# An antibody Fv against a YueH-like protein

The starting design was a 225-residue antibody Fv that sat along the C-terminal helix of a YueH-like protein from Bacillaceae. Every structure and binding outcome described here was computed rather than measured.

Target: MKTRKSVVDGHELKIFLHENKKEELVLIAIPELEWSYALTYEEISNDFALLTESRMKERGIDSHEAAGFALRLLQWIREM

Starting design: VH: EVTLKESGPALVKPTQTLTLTCTFSGFSLNNAAVYVGWIRQPPGKALEWLANILSSDTKFYNPSLKNRLTISKDTSKNQVVLTMTNMDPVDTATYYCARGEDLNFDVWGQGTMVTVSS VL: DIQMTQSPSSLSASVGDRVTITCLASEDIDGELAWYQQKPGKAPKLLIYAADKLQSGVPSRFSGSGSGTDYTLTISSLQPEDFATYYCQQTNPTKTTFGGGTKVEIK

A model of the two together, with the target as the first chain:
Amino acid sequence: MKTRKSVVDGHELKIFLHENKKEELVLIAIPELEWSYALTYEEISNDFALLTESRMKERGIDSHEAAGFALRLLQWIREM
Amino acid sequence: EVTLKESGPALVKPTQTLTLTCTFSGFSLNNAAVYVGWIRQPPGKALEWLANILSSDTKFYNPSLKNRLTISKDTSKNQVVLTMTNMDPVDTATYYCARGEDLNFDVWGQGTMVTVSS
Amino acid sequence: DIQMTQSPSSLSASVGDRVTITCLASEDIDGELAWYQQKPGKAPKLLIYAADKLQSGVPSRFSGSGSGTDYTLTISSLQPEDFATYYCQQTNPTKTTFGGGTKVEIK
Repeated sequence: MKTRKSVVDGHELKIFLHENKKEELVLIAIPELEWSYALTYEEISNDFALLTESRMKERGIDSHEAAGFALRLLQWIREM
Repeated sequence: EVTLKESGPALVKPTQTLTLTCTFSGFSLNNAAVYVGWIRQPPGKALEWLANILSSDTKFYNPSLKNRLTISKDTSKNQVVLTMTNMDPVDTATYYCARGEDLNFDVWGQGTMVTVSS
Repeated sequence: DIQMTQSPSSLSASVGDRVTITCLASEDIDGELAWYQQKPGKAPKLLIYAADKLQSGVPSRFSGSGSGTDYTLTISSLQPEDFATYYCQQTNPTKTTFGGGTKVEIK
């Protein structure tokens, strides 16, 4: 389990990342967004960046800040 | 093969608006993990980031230059355009466009030198 | 804005030397840092991403390390082609910034 912290548009986010190599997926949890996701290796794509951005906007995060965070999250997932 | 190339005027007079075009090939700005950025470098000085444009059309600007910069894209032409208003001799620099993939500028154009003088 | 302070601004070294370049961020950037090499008259080239990941095609004598605010680029055994200027970058795409550069010169 890896943990990251980020402040995005004044929101303090904790990001929990866990790779399950046996099941070929990454578990993502961001409690401040009330969001968790089981991302398969095939789903590690641009569509996930769009999904992330959409969820952040629903929680009132500025769209520019959300777009930037979605890129950062993708790199954190690919680093694993 | 991914390539980017900057084009525009080599000489601009003070107060004029600079327009630079980045023409790229080997990738598409329809990929949410990919963006194009502009970076400049005055002769003998450090790199300075100017702006990014994402495939979503989201735009980020250097805060110190925000009021002078406009970035746009034409995905059908594989082009990104930077406009910088009210040019001054201190803006004399080599201007680069580069592909961002995730967080990093992994491919750069060769750069184009822009001189601002009377 | 996050300021990136590189040190030294220049250094002289001989072929075979171990070279260390430091980049200090004004706030915690959590490993979101890249290193670039630039030779005169050429565009920068990405060496290291995510603080310690080697870009494809980059020689293994280059390495990155650090966390929080303090980051280091190391060249384990300097080669003639390594004489260049090196830049760090904090890589948050919303407001990215470059360091002032470190020029590595032949002694």

Numbering is sequential along each chain and follows no antibody scheme. Binder residues are marked VH or VL, and unmarked residues belong to the target.

VH Thr58 and VH Phe60 met His64 near the beginning of the helix. Midway along, Leu71 lay among VH Tyr35, VH Leu54, VH Leu103 and VL Pro93, while CDR-H3 extended to Gln75 and Arg78. VL Asp30 and VL Glu32 formed salt bridges with Arg4 and Arg72, respectively, and CDR-H1 touched Asn46 on another helix. Each candidate was built on the best design so far, the incumbent, and compared with it.

## CDR-H2 and the other contact loops

The first candidate, VH T58I/F60Y in CDR-H2, outperformed the starting design in silico. Isoleucine kept the threonine's contacts with His64 and Ala67 and added Ser63, although VH Leu54 lost touch with Ala67. Tyrosine still lay against His64 and also hydrogen-bonded to the backbone of His64 and Gly68, which phenylalanine, lacking a hydroxyl, could not do. Either mutation could have supplied the gain, and both were carried forward.

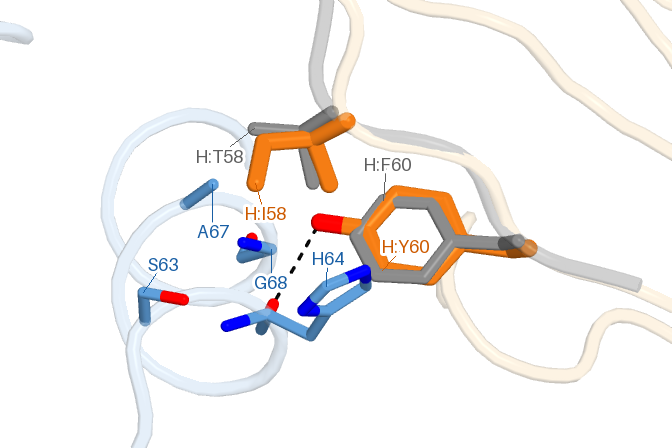
VH T58I/F60Y beside Ser63, His64, Ala67 and Gly68, with old side chains gray, new ones orange and target residues blue. Only one of the repeated predictions is pictured each time, with dashes for its possible hydrogen bonds; the discussion ignores those that don't recur across predictions.

With VH N31H/N104P, predicted affinity decreased sharply. In CDR-H1, histidine only grazed Asn46, against which asparagine had rested. In CDR-H3, proline gave up the hydrogen bond to Gln75, and the adjacent VH Leu103 came away from Leu71 and Arg72. Proline's restricted backbone may have distorted the loop, though its effect was not isolated.

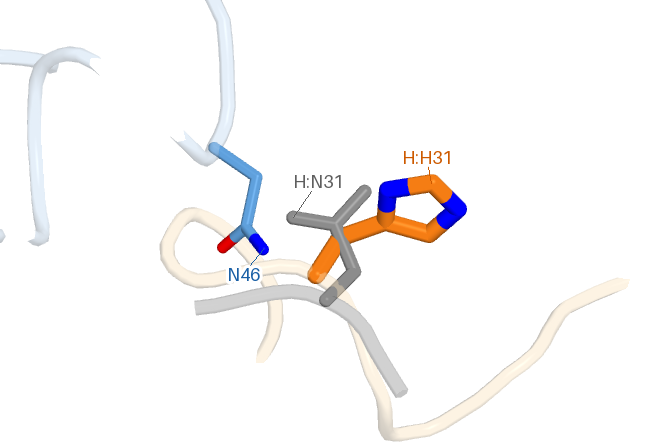
VH N31H beside Asn46.

VH Y60T was predicted to be very harmful. The candidate could not be placed reliably on the target, so its contacts were unknown. Threonine retained a hydroxyl but was probably too short to cover His64 or reach the backbone as tyrosine had.

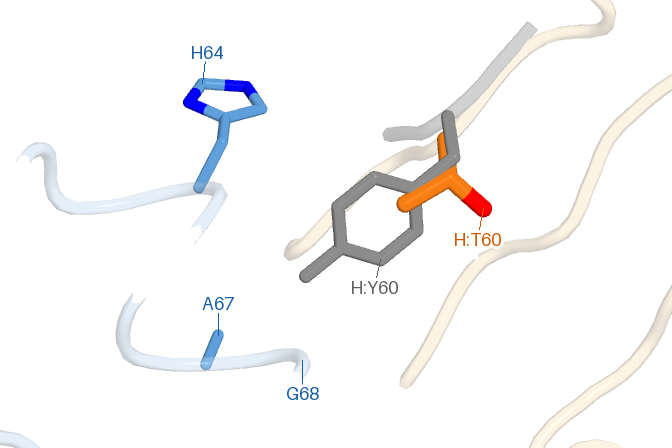
VH Y60T laid onto the incumbent's pose, with His64, Ala67 and Gly68.

Combining VH Y60R with VL E32I in CDR-L1 was predicted to impair binding severely, and no dependable arrangement emerged. The pair removed both the ring at His64 and the glutamate that had formed a salt bridge with Arg72 and a hydrogen bond with Trp76. Either loss might have been enough.

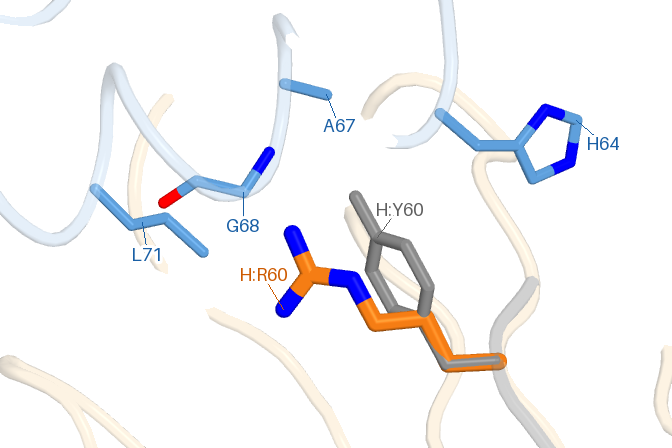
VH Y60R overlaid on the incumbent's pose, near His64, Ala67, Gly68 and Leu71.

## The helix from His64 to Arg78

A candidate that shortened two acidic side chains, VH E101D with VL E32D, underperformed in silico. VH position 101, in CDR-H3, had no consistent target contact in either form. VL Asp32 preserved the Arg72 salt bridge and the Trp76 contacts but no longer packed against Arg72. Glutamate's extra methylene may therefore have mattered, although an indirect effect of the VH mutation remained possible.

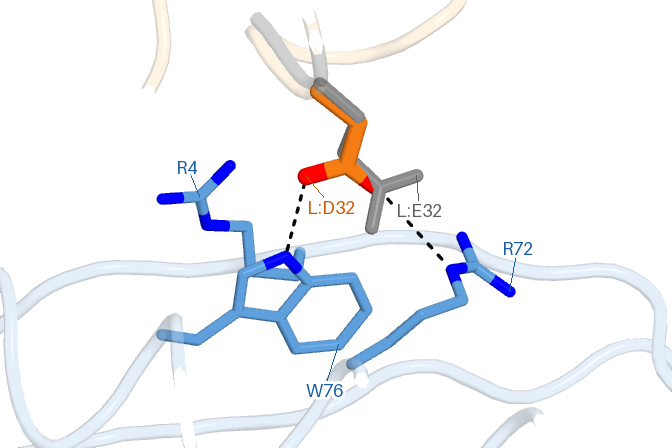
VL E32D with Arg4, Arg72 and Trp76.

Predicted affinity increased with VH K59E/D102G, which became the incumbent. In CDR-H2, lysine had only brushed His64, whereas VH Glu59 hydrogen-bonded to it through its own backbone. In CDR-H3, glycine surrendered the aspartate's packing on Gln75 and Arg78 and its salt bridge to Arg78, but VH Glu101 took over that bridge. The aspartate's charge thus appeared replaceable, though neither mutation could be credited alone.

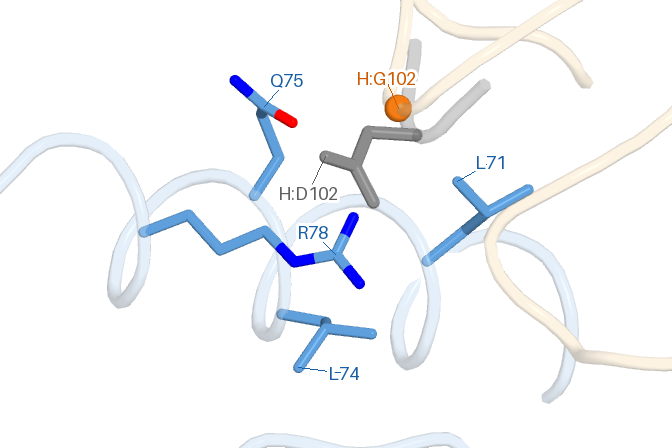
VH D102G facing Leu71, Leu74, Gln75 and Arg78.

VH Y60W, paired with VL T94W in CDR-L3, was predicted to be harmful. VH Trp60 spread over His64, Ala67, Gly68 and Leu71 and hydrogen-bonded to His64, but lacked tyrosine's bonds to the helix backbone. VL Trp94 rested on Glu65, whereas threonine had hardly touched the target. Elsewhere, CDR-H3 gained hydrogen bonds to Gln75, while VL Glu32 left Trp76 and VL Asp30 lost its backbone bond to Arg4. The added bulk may have shifted the Fv at the expense of CDR-L1.

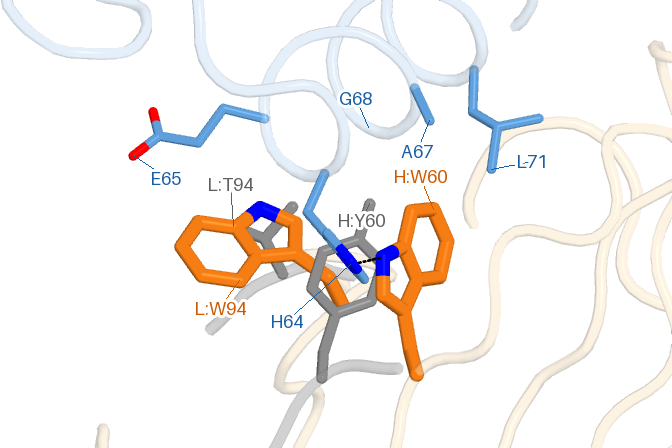
VH Y60W and VL T94W with His64, Glu65, Ala67, Gly68 and Leu71.

The single mutation VH G102L was predicted to improve binding and was carried forward. Glycine had made only glancing contact with Leu71 and Gln75, but leucine settled against Leu74, Gln75 and Arg78. VH Asn104 also regained its hydrogen bond to Gln75, while VH Ile58 left Ala67. Leu74 and the aliphatic stems of the nearby glutamine and arginine probably offered a good surface for a nonpolar side chain.

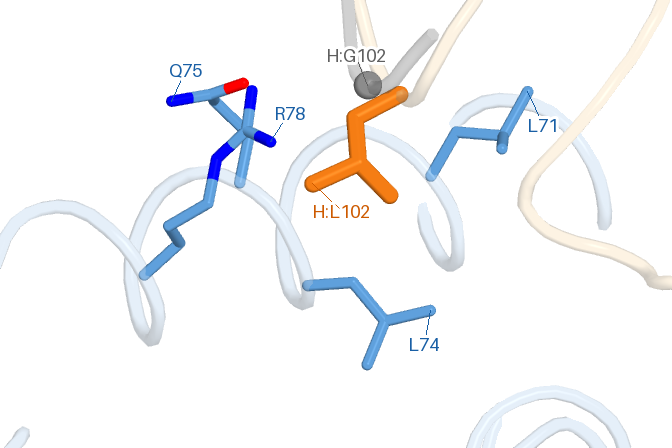
VH G102L facing Leu71, Leu74, Gln75 and Arg78.

## The VL side of the interface

VL E32W underperformed the new incumbent by a wide margin in silico. Tryptophan still lay against Arg72 but could not form the salt bridge, and the Trp76 contacts disappeared. VL Asp30 also released Arg4, and VH Leu54 left Leu71. This basic patch appeared to need a carboxylate more than a large ring.

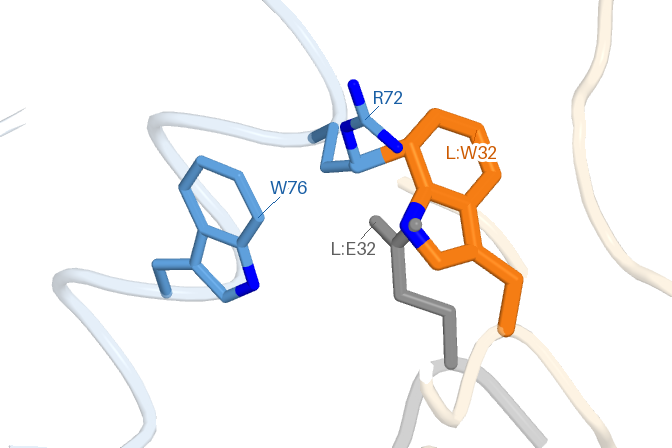
VL E32W beside Arg72 and Trp76.

In CDR-L2, VL K53R was predicted to be harmless but no real help, so the incumbent stayed. Lysine had scarcely reached Glu79, whereas arginine leaned on it and hydrogen-bonded to its backbone. At the end of the helix, competition from water may have made these contacts worth little.

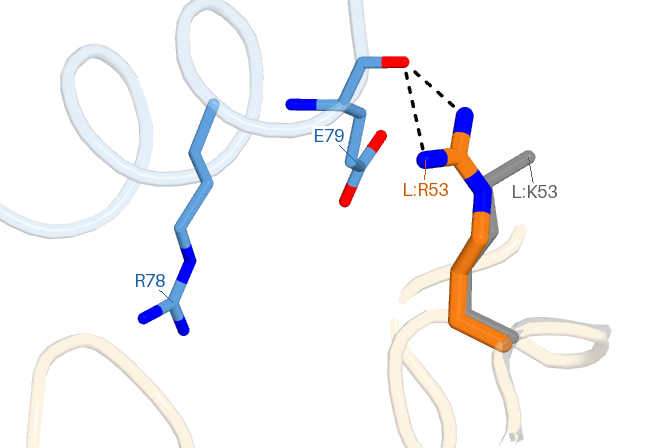
VL K53R near Arg78 and Glu79.

VL D30Y/P93I decreased predicted affinity. In CDR-L1, tyrosine exchanged the salt bridge and backbone hydrogen bond with Arg4 for packing on Lys5 and Val7. In CDR-L3, isoleucine kept proline's contact with Leu71 and added Gly68, but VH Leu54 came off Leu71. Both the lost charge pair and the lost rigidity of proline were plausible causes.

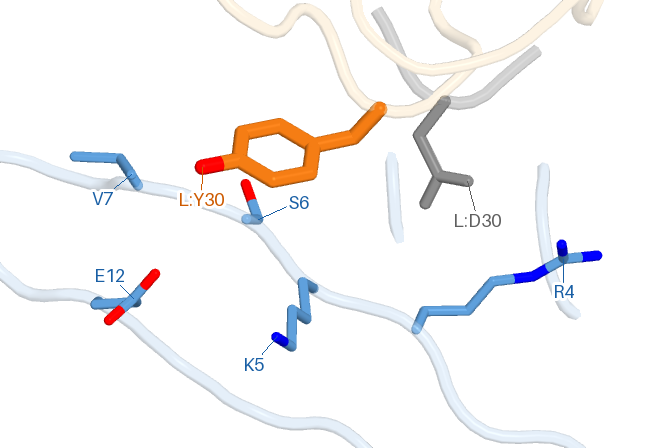
VL D30Y with Arg4, Lys5, Ser6, Val7 and Glu12.

## Around Leu71, Arg72 and Gln75

VH L54Y/L103R was predicted to impair binding greatly and yielded no trustworthy model of the complex. Both leucines had rested on Leu71, and VH Leu103 had also met Arg72 and Gln75. Tyrosine may have crowded this nonpolar cluster, and arginine would have brought a positive charge close to Arg72.

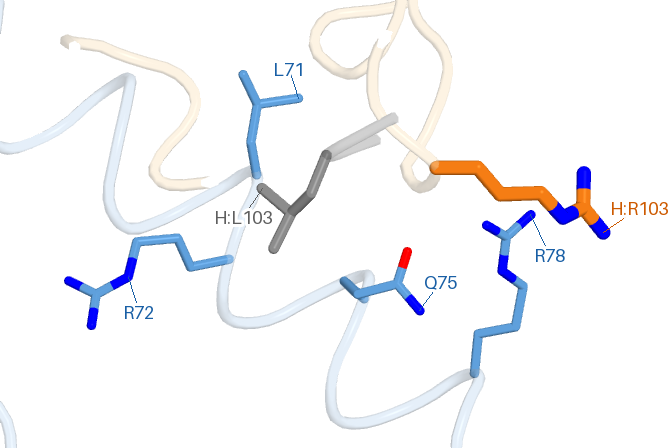
VH L103R superimposed on the incumbent's pose, with Leu71, Arg72, Gln75 and Arg78.

For VH N104G with VL N92V, predicted affinity decreased steeply, and the position of the Fv was again uncertain. VH Asn104 had hydrogen-bonded to Gln75, while VL Asn92 in CDR-L3 had only skimmed Arg72. Glycine, like proline earlier, may have altered the shape of CDR-H3, but valine could also have contributed.

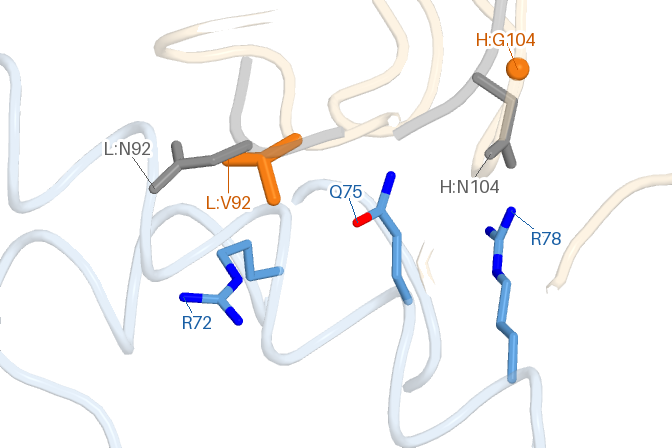
VH N104G and VL N92V with Arg72, Gln75 and Arg78.

The candidate VH I58D/L102F underperformed in silico. Aspartate traded isoleucine's Ser63 contact for Ala67 and hydrogen-bonded to His64, but sat near the like charge of Glu53. Phenylalanine touched the same residues as leucine, yet the VH Glu101 bridge to Arg78 vanished, as did the hydrogen bonds from VH Asn104 to Gln75 and VH Ala32 to Asn46. Repulsion, crowding or both may have been responsible.

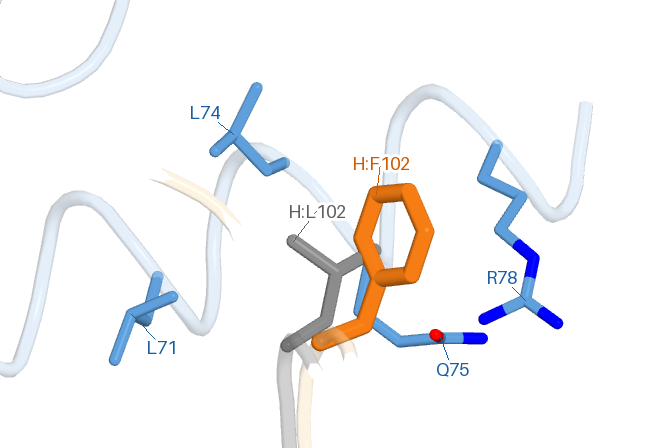
VH L102F facing Leu71, Leu74, Gln75 and Arg78.

VL E32Y/T94P was predicted to be strongly harmful. Tyrosine preserved glutamate's packing on Arg72 and Trp76 and even its hydrogen bond to Trp76, but not the salt bridge. Proline, like the threonine it replaced, made little contact. As with VL E32W, VL Asp30 lost Arg4 and VH Leu54 lost Leu71, a resemblance that implicated the missing glutamate without clearing the proline.

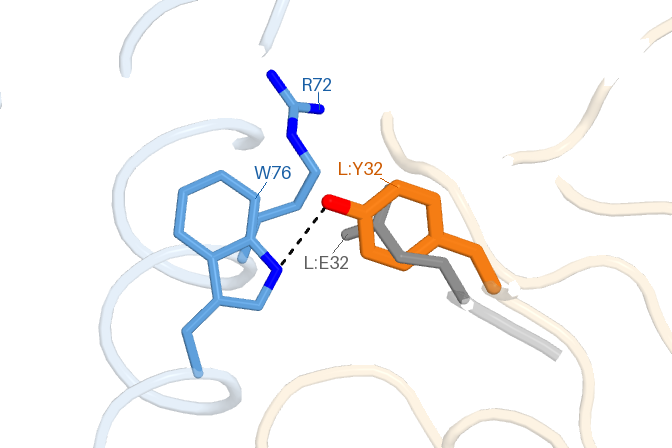
VL E32Y beside Arg72 and Trp76.

On its own, VH L103Y caused a large decrease in predicted affinity. Tyrosine maintained leucine's contacts with Arg72 and Gln75 but lost Leu71. A compact, branched side chain probably fitted this central position better than a long, flat ring with a polar tip.

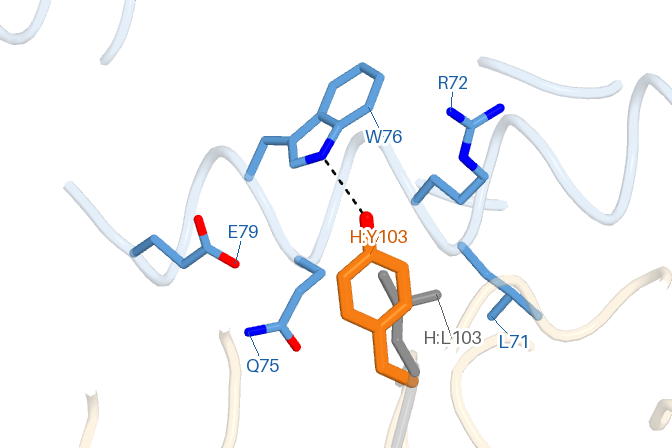
VH L103Y among Leu71, Arg72, Gln75, Trp76 and Glu79.

The framework mutation VL Y49D left predicted affinity about the same and was not kept. Tyrosine had lain at the fringe of Gln75 and Arg78. Aspartate formed a salt bridge with Arg78, while VH Asn104 lost its bond to Gln75. The effects may have cancelled, or Arg78 may have gained little from a partner beyond VH Glu101.

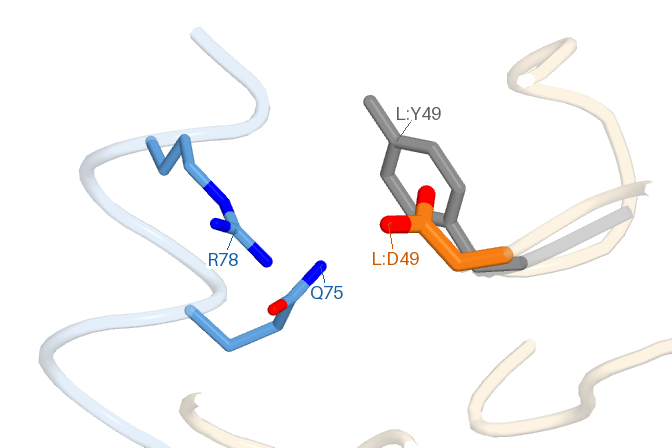
VL Y49D near Gln75 and Arg78.

## The interface as a whole

The best design carried VH T58I/K59E/F60Y/D102L, with VH position 102 having passed through glycine, and an unchanged VL. It far outperformed the starting design in silico, and its interface was modelled with confidence.

Final design: VH: EVTLKESGPALVKPTQTLTLTCTFSGFSLNNAAVYVGWIRQPPGKALEWLANILSSDIEYYNPSLKNRLTISKDTSKNQVVLTMTNMDPVDTATYYCARGELLNFDVWGQGTMVTVSS VL: DIQMTQSPSSLSASVGDRVTITCLASEDIDGELAWYQQKPGKAPKLLIYAADKLQSGVPSRFSGSGSGTDYTLTISSLQPEDFATYYCQQTNPTKTTFGGGTKVEIK

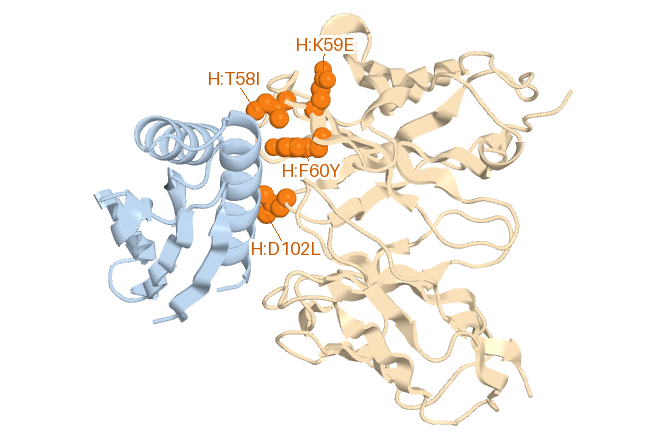
The final complex, with the target pale blue, the binder pale orange and side chains that differ from the start as orange spheres.

The predictions favored nonpolar packing along the middle of the helix, with VH Leu103 joining VH Tyr35, VH Leu54 and VL Pro93 around Leu71, and VH Leu102 covering Leu74. At His64 they favored an aromatic ring able to hydrogen-bond to the helix backbone, as VH Tyr60 did, accompanied by VH Ile58 and VH Glu59. The target's arginines were best met by acids: VL Glu32 for Arg72 and, on less direct evidence, VL Asp30 for Arg4 and VH Glu101 for Arg78.

The clearest things to avoid, each modelled as a single mutation, were threonine at VH position 60, tyrosine at VH position 103 and tryptophan at VL position 32. Paired mutations also cautioned against proline or glycine in place of VH Asn104 and an acid near Glu53. Further polar contacts from VL to Arg78 or Glu79 brought no predicted benefit.